Substitutions in a minibinder against a DUF7167 domain-containing protein

The target, a DUF7167 domain-containing protein from unclassified Markadamsvirinae: MKKMFVIVSNGFAYADRAVDLDITEKEFKALPTKEQEERVRDAAAEYMDIWVETDGPTVLVYVSLGLVGCDQCTETDYTPAQWEKLYPEEREEHIIEKAWDCVDYFEVAAINEAALKNEHRGIH

The starting 65-residue binder: SIDREIRDEIARAAEAGDMSEEELIIAIEIVKELIRRHAEEGGELFGELLELFRELRRQLIEKRR

Computed backbone of the complex, before any changes:
Amino acid sequence: MKKMFVIVSNGFAYADRAVDLDITEKEFKALPTKEQEERVRDAAAEYMDIWVETDGPTVLVYVSLGLVGCDQCTETDYTPAQWEKLYPEEREEHIIEKAWDCVDYFEVAAINEAALKNEHRGIH
Amino acid sequence: SIDREIRDEIARAAEAGDMSEEELIIAIEIVKELIRRHAEEGGELFGELLELFRELRRQLIEKRR
């Protein structure tokens, strides 16, 4: 009987994660589509560490999945000076948007965790 | 197999480096579906699909700056 997992990637080679949804494929597919999407996104979000660096010419958003040396980043549209003038809510909104631009994820069914996790393929 | 042929075609487009953002999004969704189909087997194609997925993701991130 297959179980559901989520593969999460921030674009680094050999730095993907497989997250167990603790649910069978049959049970997952019986859920409303909206709930399926929420569970998958929440699983991906569980492993995302997000922070900002403002010490360069543009503000950068970083995303880690907890693997050493595999921090993805992207540029915001702002210099540090412009960033400090934004309302806190605007900064948070940009951080979230840019973080999710670095990350993709999708559900996959497998017999068990060992069928997916393979150090040689970089799924942790 | 048809799935390997699809992977190979997308990989050639990725190597050429001329895919638009929209084409990359579509290609990524296709590769995700192929990964789902081959996850159970854990064979060579599954590994190649993961590598292609990562490369397409890198290109998409670059296009979005």

The binder's second and third helices lie against target strands and loops, where hydrophobic Phe106 sits between acidic Asp104 and Glu107. All structures and outcomes here are computed, not measured. Each variant is made from, and compared with, the best design so far, called the template.

1. If binder arginine 36 is changed to tyrosine, does binding go down? Prediction: yes, it drops. Arg36 rests on target Phe106 and holds Glu107 through a salt bridge and a hydrogen bond to its backbone. The variant has no reliable pose, but losing the charge pair is a plausible cause.

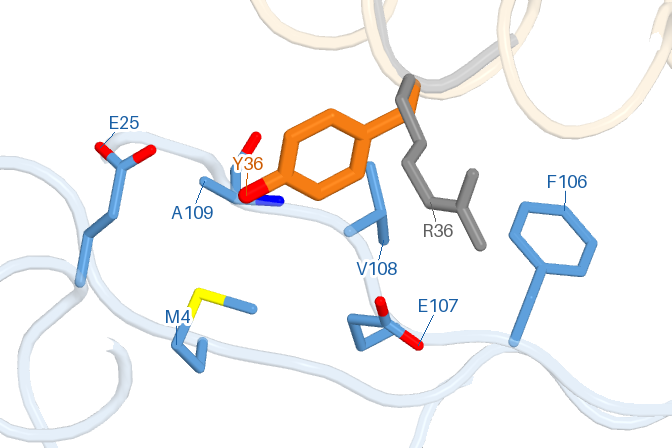
Arginine 36 (gray) to tyrosine (orange), overlaid on the template, with target residues including Phe106 and Glu107 in blue. Dashes in these pictures mark polar contacts in a single prediction; the discussion ignores those that don't recur across predictions.

2. Does the arginine 57 to asparagine variant retain, exceed or fall short of the template's binding? Prediction: it exceeds it and becomes the template. Arginine's bonds to target Asp104 and Asp101 give way to hydrogen bonds with Ser9's side chain and backbone, while binder Lys32 gains one to target Tyr105's backbone. A short polar group seems to fit better.

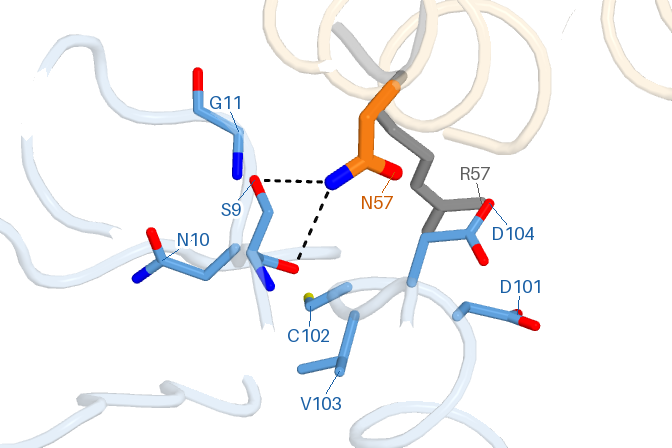
Arginine 57 to asparagine, with target Ser9, Asp101 and Asp104.

3. Does the arginine 64 to glutamate variant bind more tightly than the template? Prediction: no, binding is weaker. Arg64 only grazes target Asp101, and the variant cannot be placed with confidence. Glutamate may be repelled by that acidic neighbour.

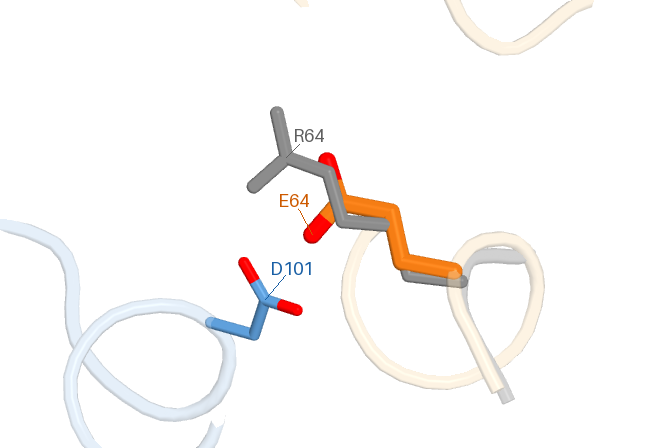
Arginine 64 to glutamate, overlaid on the template beside target Asp101.

4. If the template acquires lysine 32 to arginine, phenylalanine 46 to isoleucine and phenylalanine 53 to arginine, which way does binding move? Prediction: sharply downward. In the template, Lys32 and Phe53 both meet target Asp104 and Phe106, while Phe46 lies against target Arg121. No dependable pose emerges, and the blame cannot be divided among the substitutions.

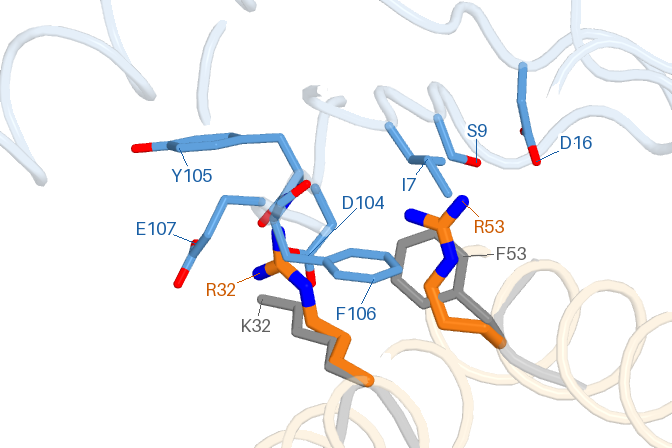
Phenylalanine 53 and lysine 32, each to arginine, overlaid on the template near target Asp104 and Phe106.

5. Does introducing phenylalanine 53 to alanine lower binding? Prediction: yes, it drops steeply. Phe53 covers target Ser9, Asp104 and Phe106. The variant's placement is uncertain, but a methyl group probably leaves much of that surface unfilled.

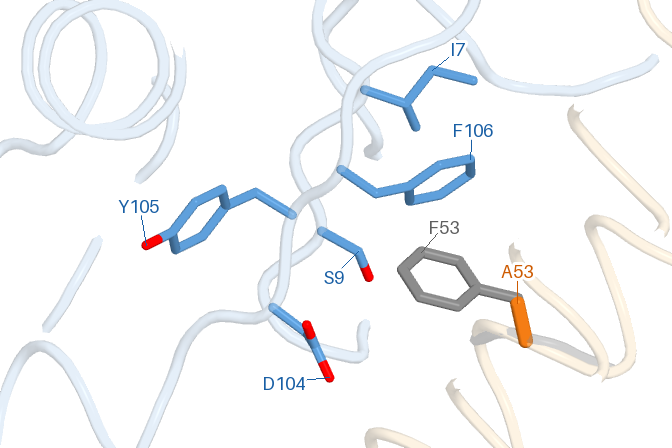
Phenylalanine 53 to alanine, overlaid on the template near target Ser9, Asp104 and Phe106.

6. With phenylalanine 53 to tyrosine, does binding match, exceed or fall short of the template's? Prediction: it exceeds it, and tyrosine is kept. The ring preserves the packing against target Ser9, Asp104 and Phe106. A new hydrogen bond to Asp104, presumably through the hydroxyl, likely explains the gain.

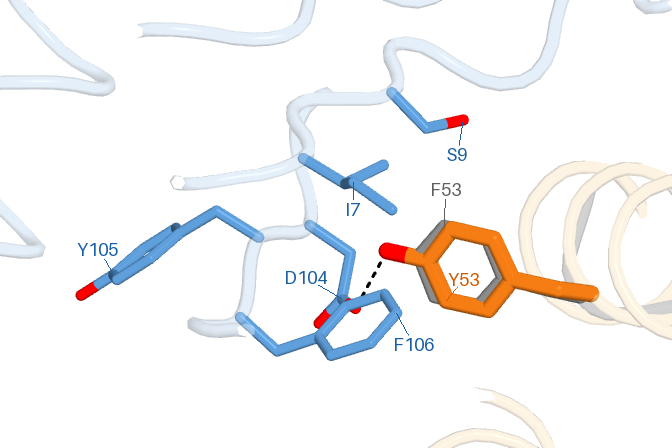
Phenylalanine 53 to tyrosine, with target Ser9, Asp104 and Phe106.

7. Does the arginine 54 to valine variant hold the target more tightly? Prediction: yes, and it becomes the template. Arginine's salt bridge to target Asp16 and hydrogen bond to Arg121's backbone disappear, and valine nestles against Gly11, Phe12 and Asp16. Binder Tyr53 gains hydrogen bonds to the target backbone at Asp104 and Tyr105. A compact hydrophobic group may let the helix settle better.

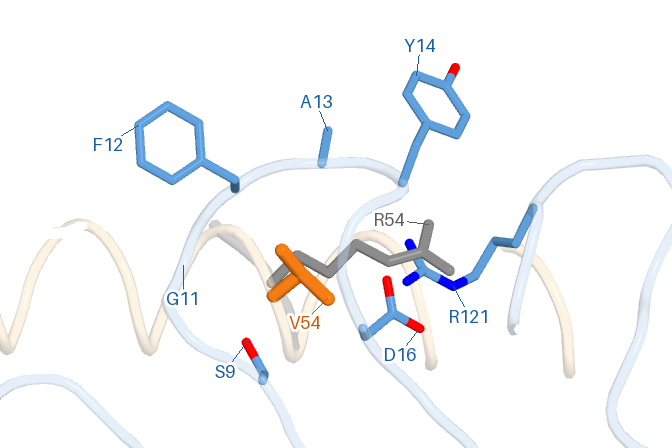
Arginine 54 to valine, with target Gly11, Phe12, Asp16 and Arg121.

8. Suppose the template takes on leucine 50 to asparagine: where does binding go? Prediction: far downward. Leu50 leans on target Arg121 and Ile123, and the variant finds no convincing pose. A polar amide probably substitutes poorly for that hydrophobic packing.

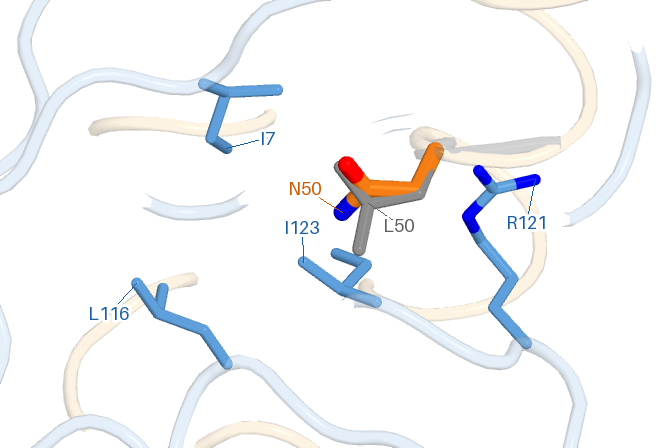
Leucine 50 to asparagine, overlaid on the template near target Ile7, Arg121 and Ile123.

9. If isoleucine 61 is changed to phenylalanine, does binding go down? Prediction: no, it goes up, and the substitution carries forward. Isoleucine touches target Gln72 and Cys102; the larger ring also reaches Asn10, Gly11, Asp101 and Val103. This broader packing apparently outweighs the loss of hydrogen bonds from binder Asn57 to target Ser9 and from binder Tyr53 to target Tyr105.

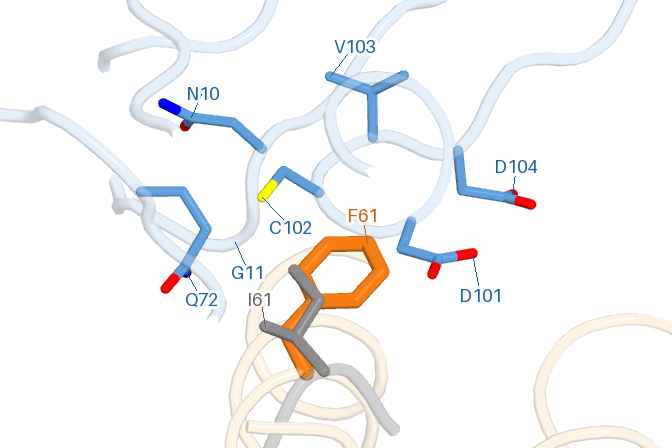
Isoleucine 61 to phenylalanine, with target Asn10, Gln72, Cys102 and Val103.

10. Does the glycine 47 to leucine variant retain, exceed or fall short of the template's binding? Prediction: it roughly retains it, so the template stands. Glycine brushes target Asn118 and leucine merely brushes His120, so the added bulk seems to find little to grip.

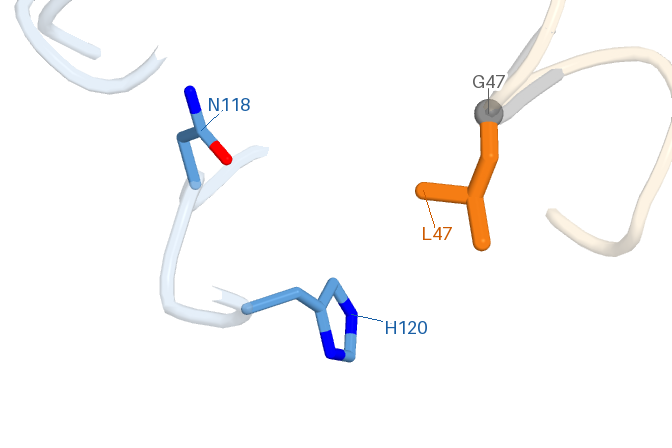
Glycine 47 to leucine, with target Asn118 and His120.

11. Does asparagine 57 to valine tighten binding? Prediction: no, it weakens it. Asn57 now only skims target Ser9, Gly11 and Asp104. Valine packs against the latter two, but binder Val54, Phe61 and Arg65 lose contact with target Asp16, Gly11 and Cys73, respectively. Its branched side chain may displace neighbouring packing.

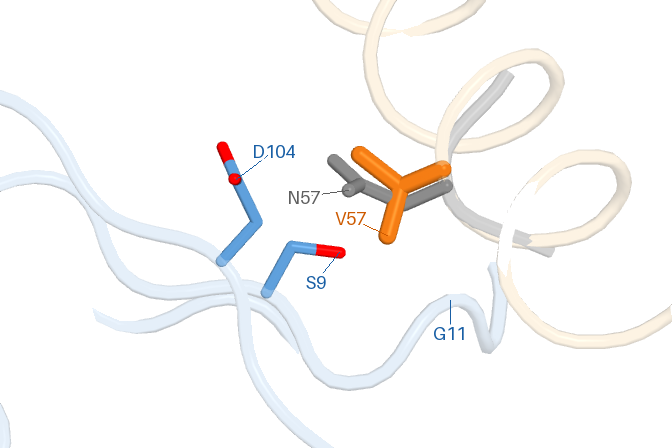
Asparagine 57 to valine, with target Ser9, Gly11 and Asp104.

12. With alanine 13 to leucine, glutamate 40 to alanine and glycine 47 to leucine together, which way does binding move? Prediction: it stays about flat, and none is kept. Binder position 40 trades a salt bridge with target Lys2 for packing there and a backbone hydrogen bond with Ile111. Binder Leu47 meets target Glu119, while position 13 stays off the interface. Gains and losses may cancel.

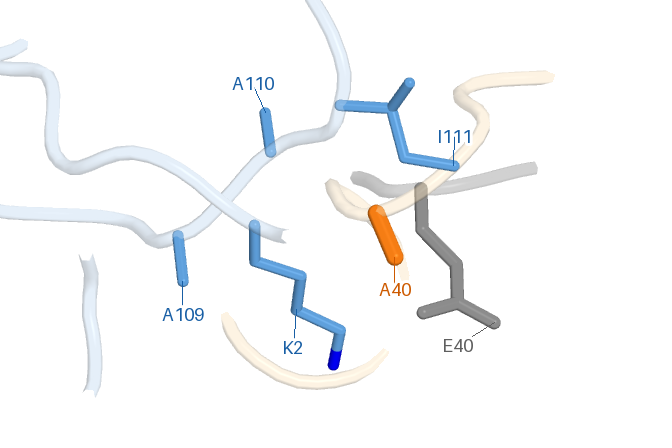
Glutamate 40 to alanine, with target Lys2 and Ile111.

13. Does binding fall on introducing isoleucine 28 to tryptophan? Prediction: yes, severely. Ile28 hardly reaches target Asp104, and the variant has no trustworthy pose. So slight a contact does not explain the loss, though the bulky ring may crowd the interface.

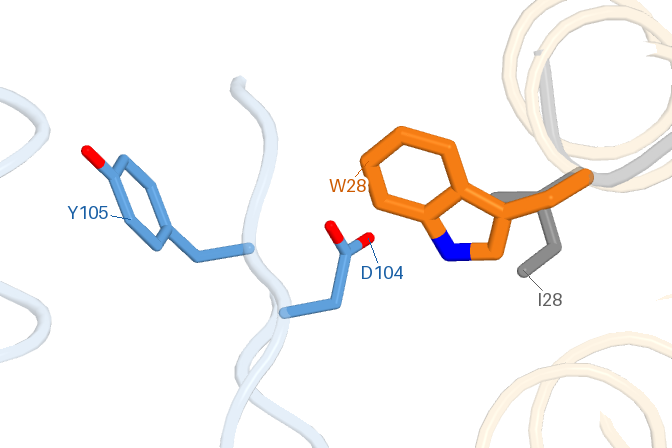
Isoleucine 28 to tryptophan, overlaid on the template near target Asp104 and Tyr105.

14. Does combining histidine 38 to glutamate, glutamate 40 to alanine and glycine 47 to leucine match, exceed or fall short of the template's binding? Prediction: it exceeds it, and all three are kept. The salt bridge to target Lys2 goes, while binder Ala39 and Ala40 form backbone-to-backbone hydrogen bonds with target Ile111 and Ala109, respectively. Binder Leu47 makes only glancing contacts, and position 38 has no steady partner before or after. The backbone pairing may help, but no single substitution can take the credit.

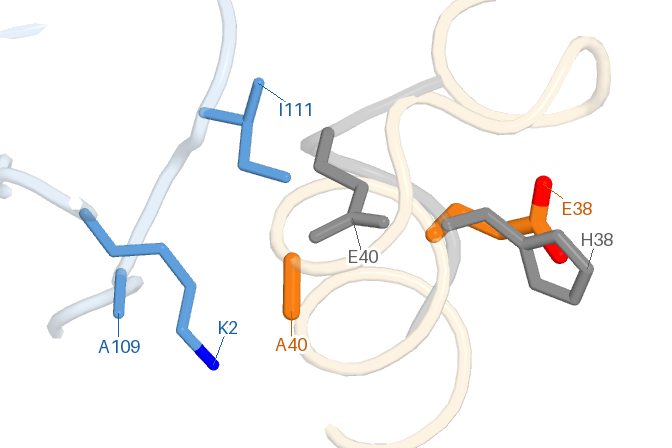
Glutamate 40 to alanine and histidine 38 to glutamate, with target Lys2, Ala109 and Ile111.

15. Does a variant with phenylalanine 46 to lysine, glutamate 51 to arginine and arginine 65 to leucine bind more tightly? Prediction: no, binding is much weaker. In the template, Phe46 sits against target Ile7, Ala115 and Leu116, Arg65 engages target Gln72 and Cys73, and Glu51 has no lasting contact. The variant's pose is unresolved. Charge on that hydrophobic patch is a plausible culprit, though it is not tested alone.

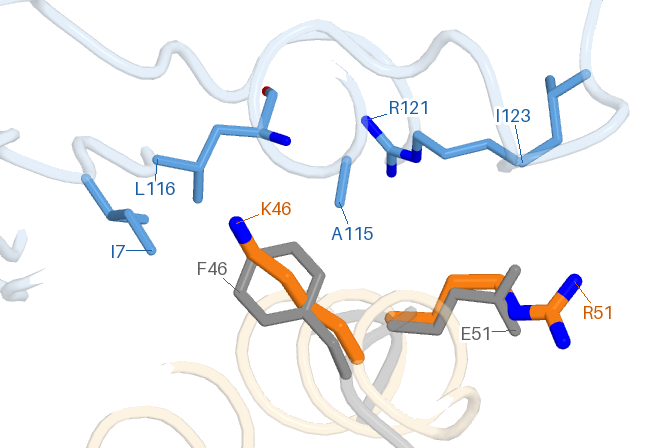
Phenylalanine 46 to lysine and glutamate 51 to arginine, overlaid on the template near target Ile7, Ala115 and Leu116.

16. If the template acquires alanine 39 to threonine, where does binding head? Prediction: steeply downward. Ala39 fits against target Ala110 and pairs with Ile111's backbone, whereas threonine only grazes Lys2. Binder Ala40 also loses its bond to target Ala109, suggesting that the larger side chain holds the backbones apart.

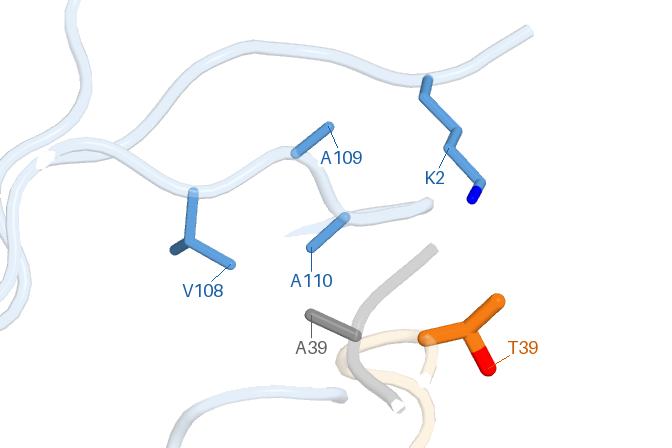
Alanine 39 to threonine, with target Lys2, Ala109 and Ala110.

The best design overall is variant 14, predicted to bind far better than the starting binder: SIDREIRDEIARAAEAGDMSEEELIIAIEIVKELIRREAAEGGELFLELLELYVELNRQLFEKRR

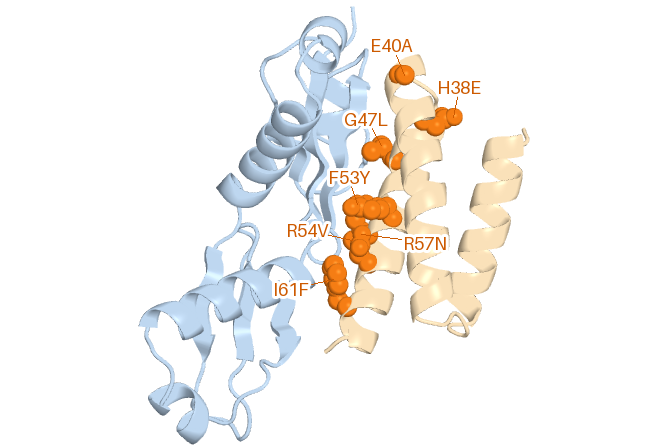
The final complex, with the target pale blue, the binder pale orange and side chains that differ from the start as orange spheres.

What does this target want from a binder? On the binder's third helix, the predictions favor hydrophobic packing with well-placed polar groups. Tyr53 covers target Phe106 and hydrogen-bonds to Asp104, Phe61 spreads across the surface around target Cys102, and compact Val54 meets target Gly11 and Phe12. Binder Phe46 and Leu50 cover target Ile7, and asparagine suits position 57 better than arginine or valine.

On the second helix, they favor positive Lys32 and Arg36 opposite target Asp104 and Glu107, Ile35 against target Phe106, and small residues at 39 and perhaps 40, where the backbones pair. They argue against added bulk at binder positions 28 and 39, removing the charge at 36 or the ring at 53, a polar residue at 50, an acid at 64 and, less certainly, a charge at 46.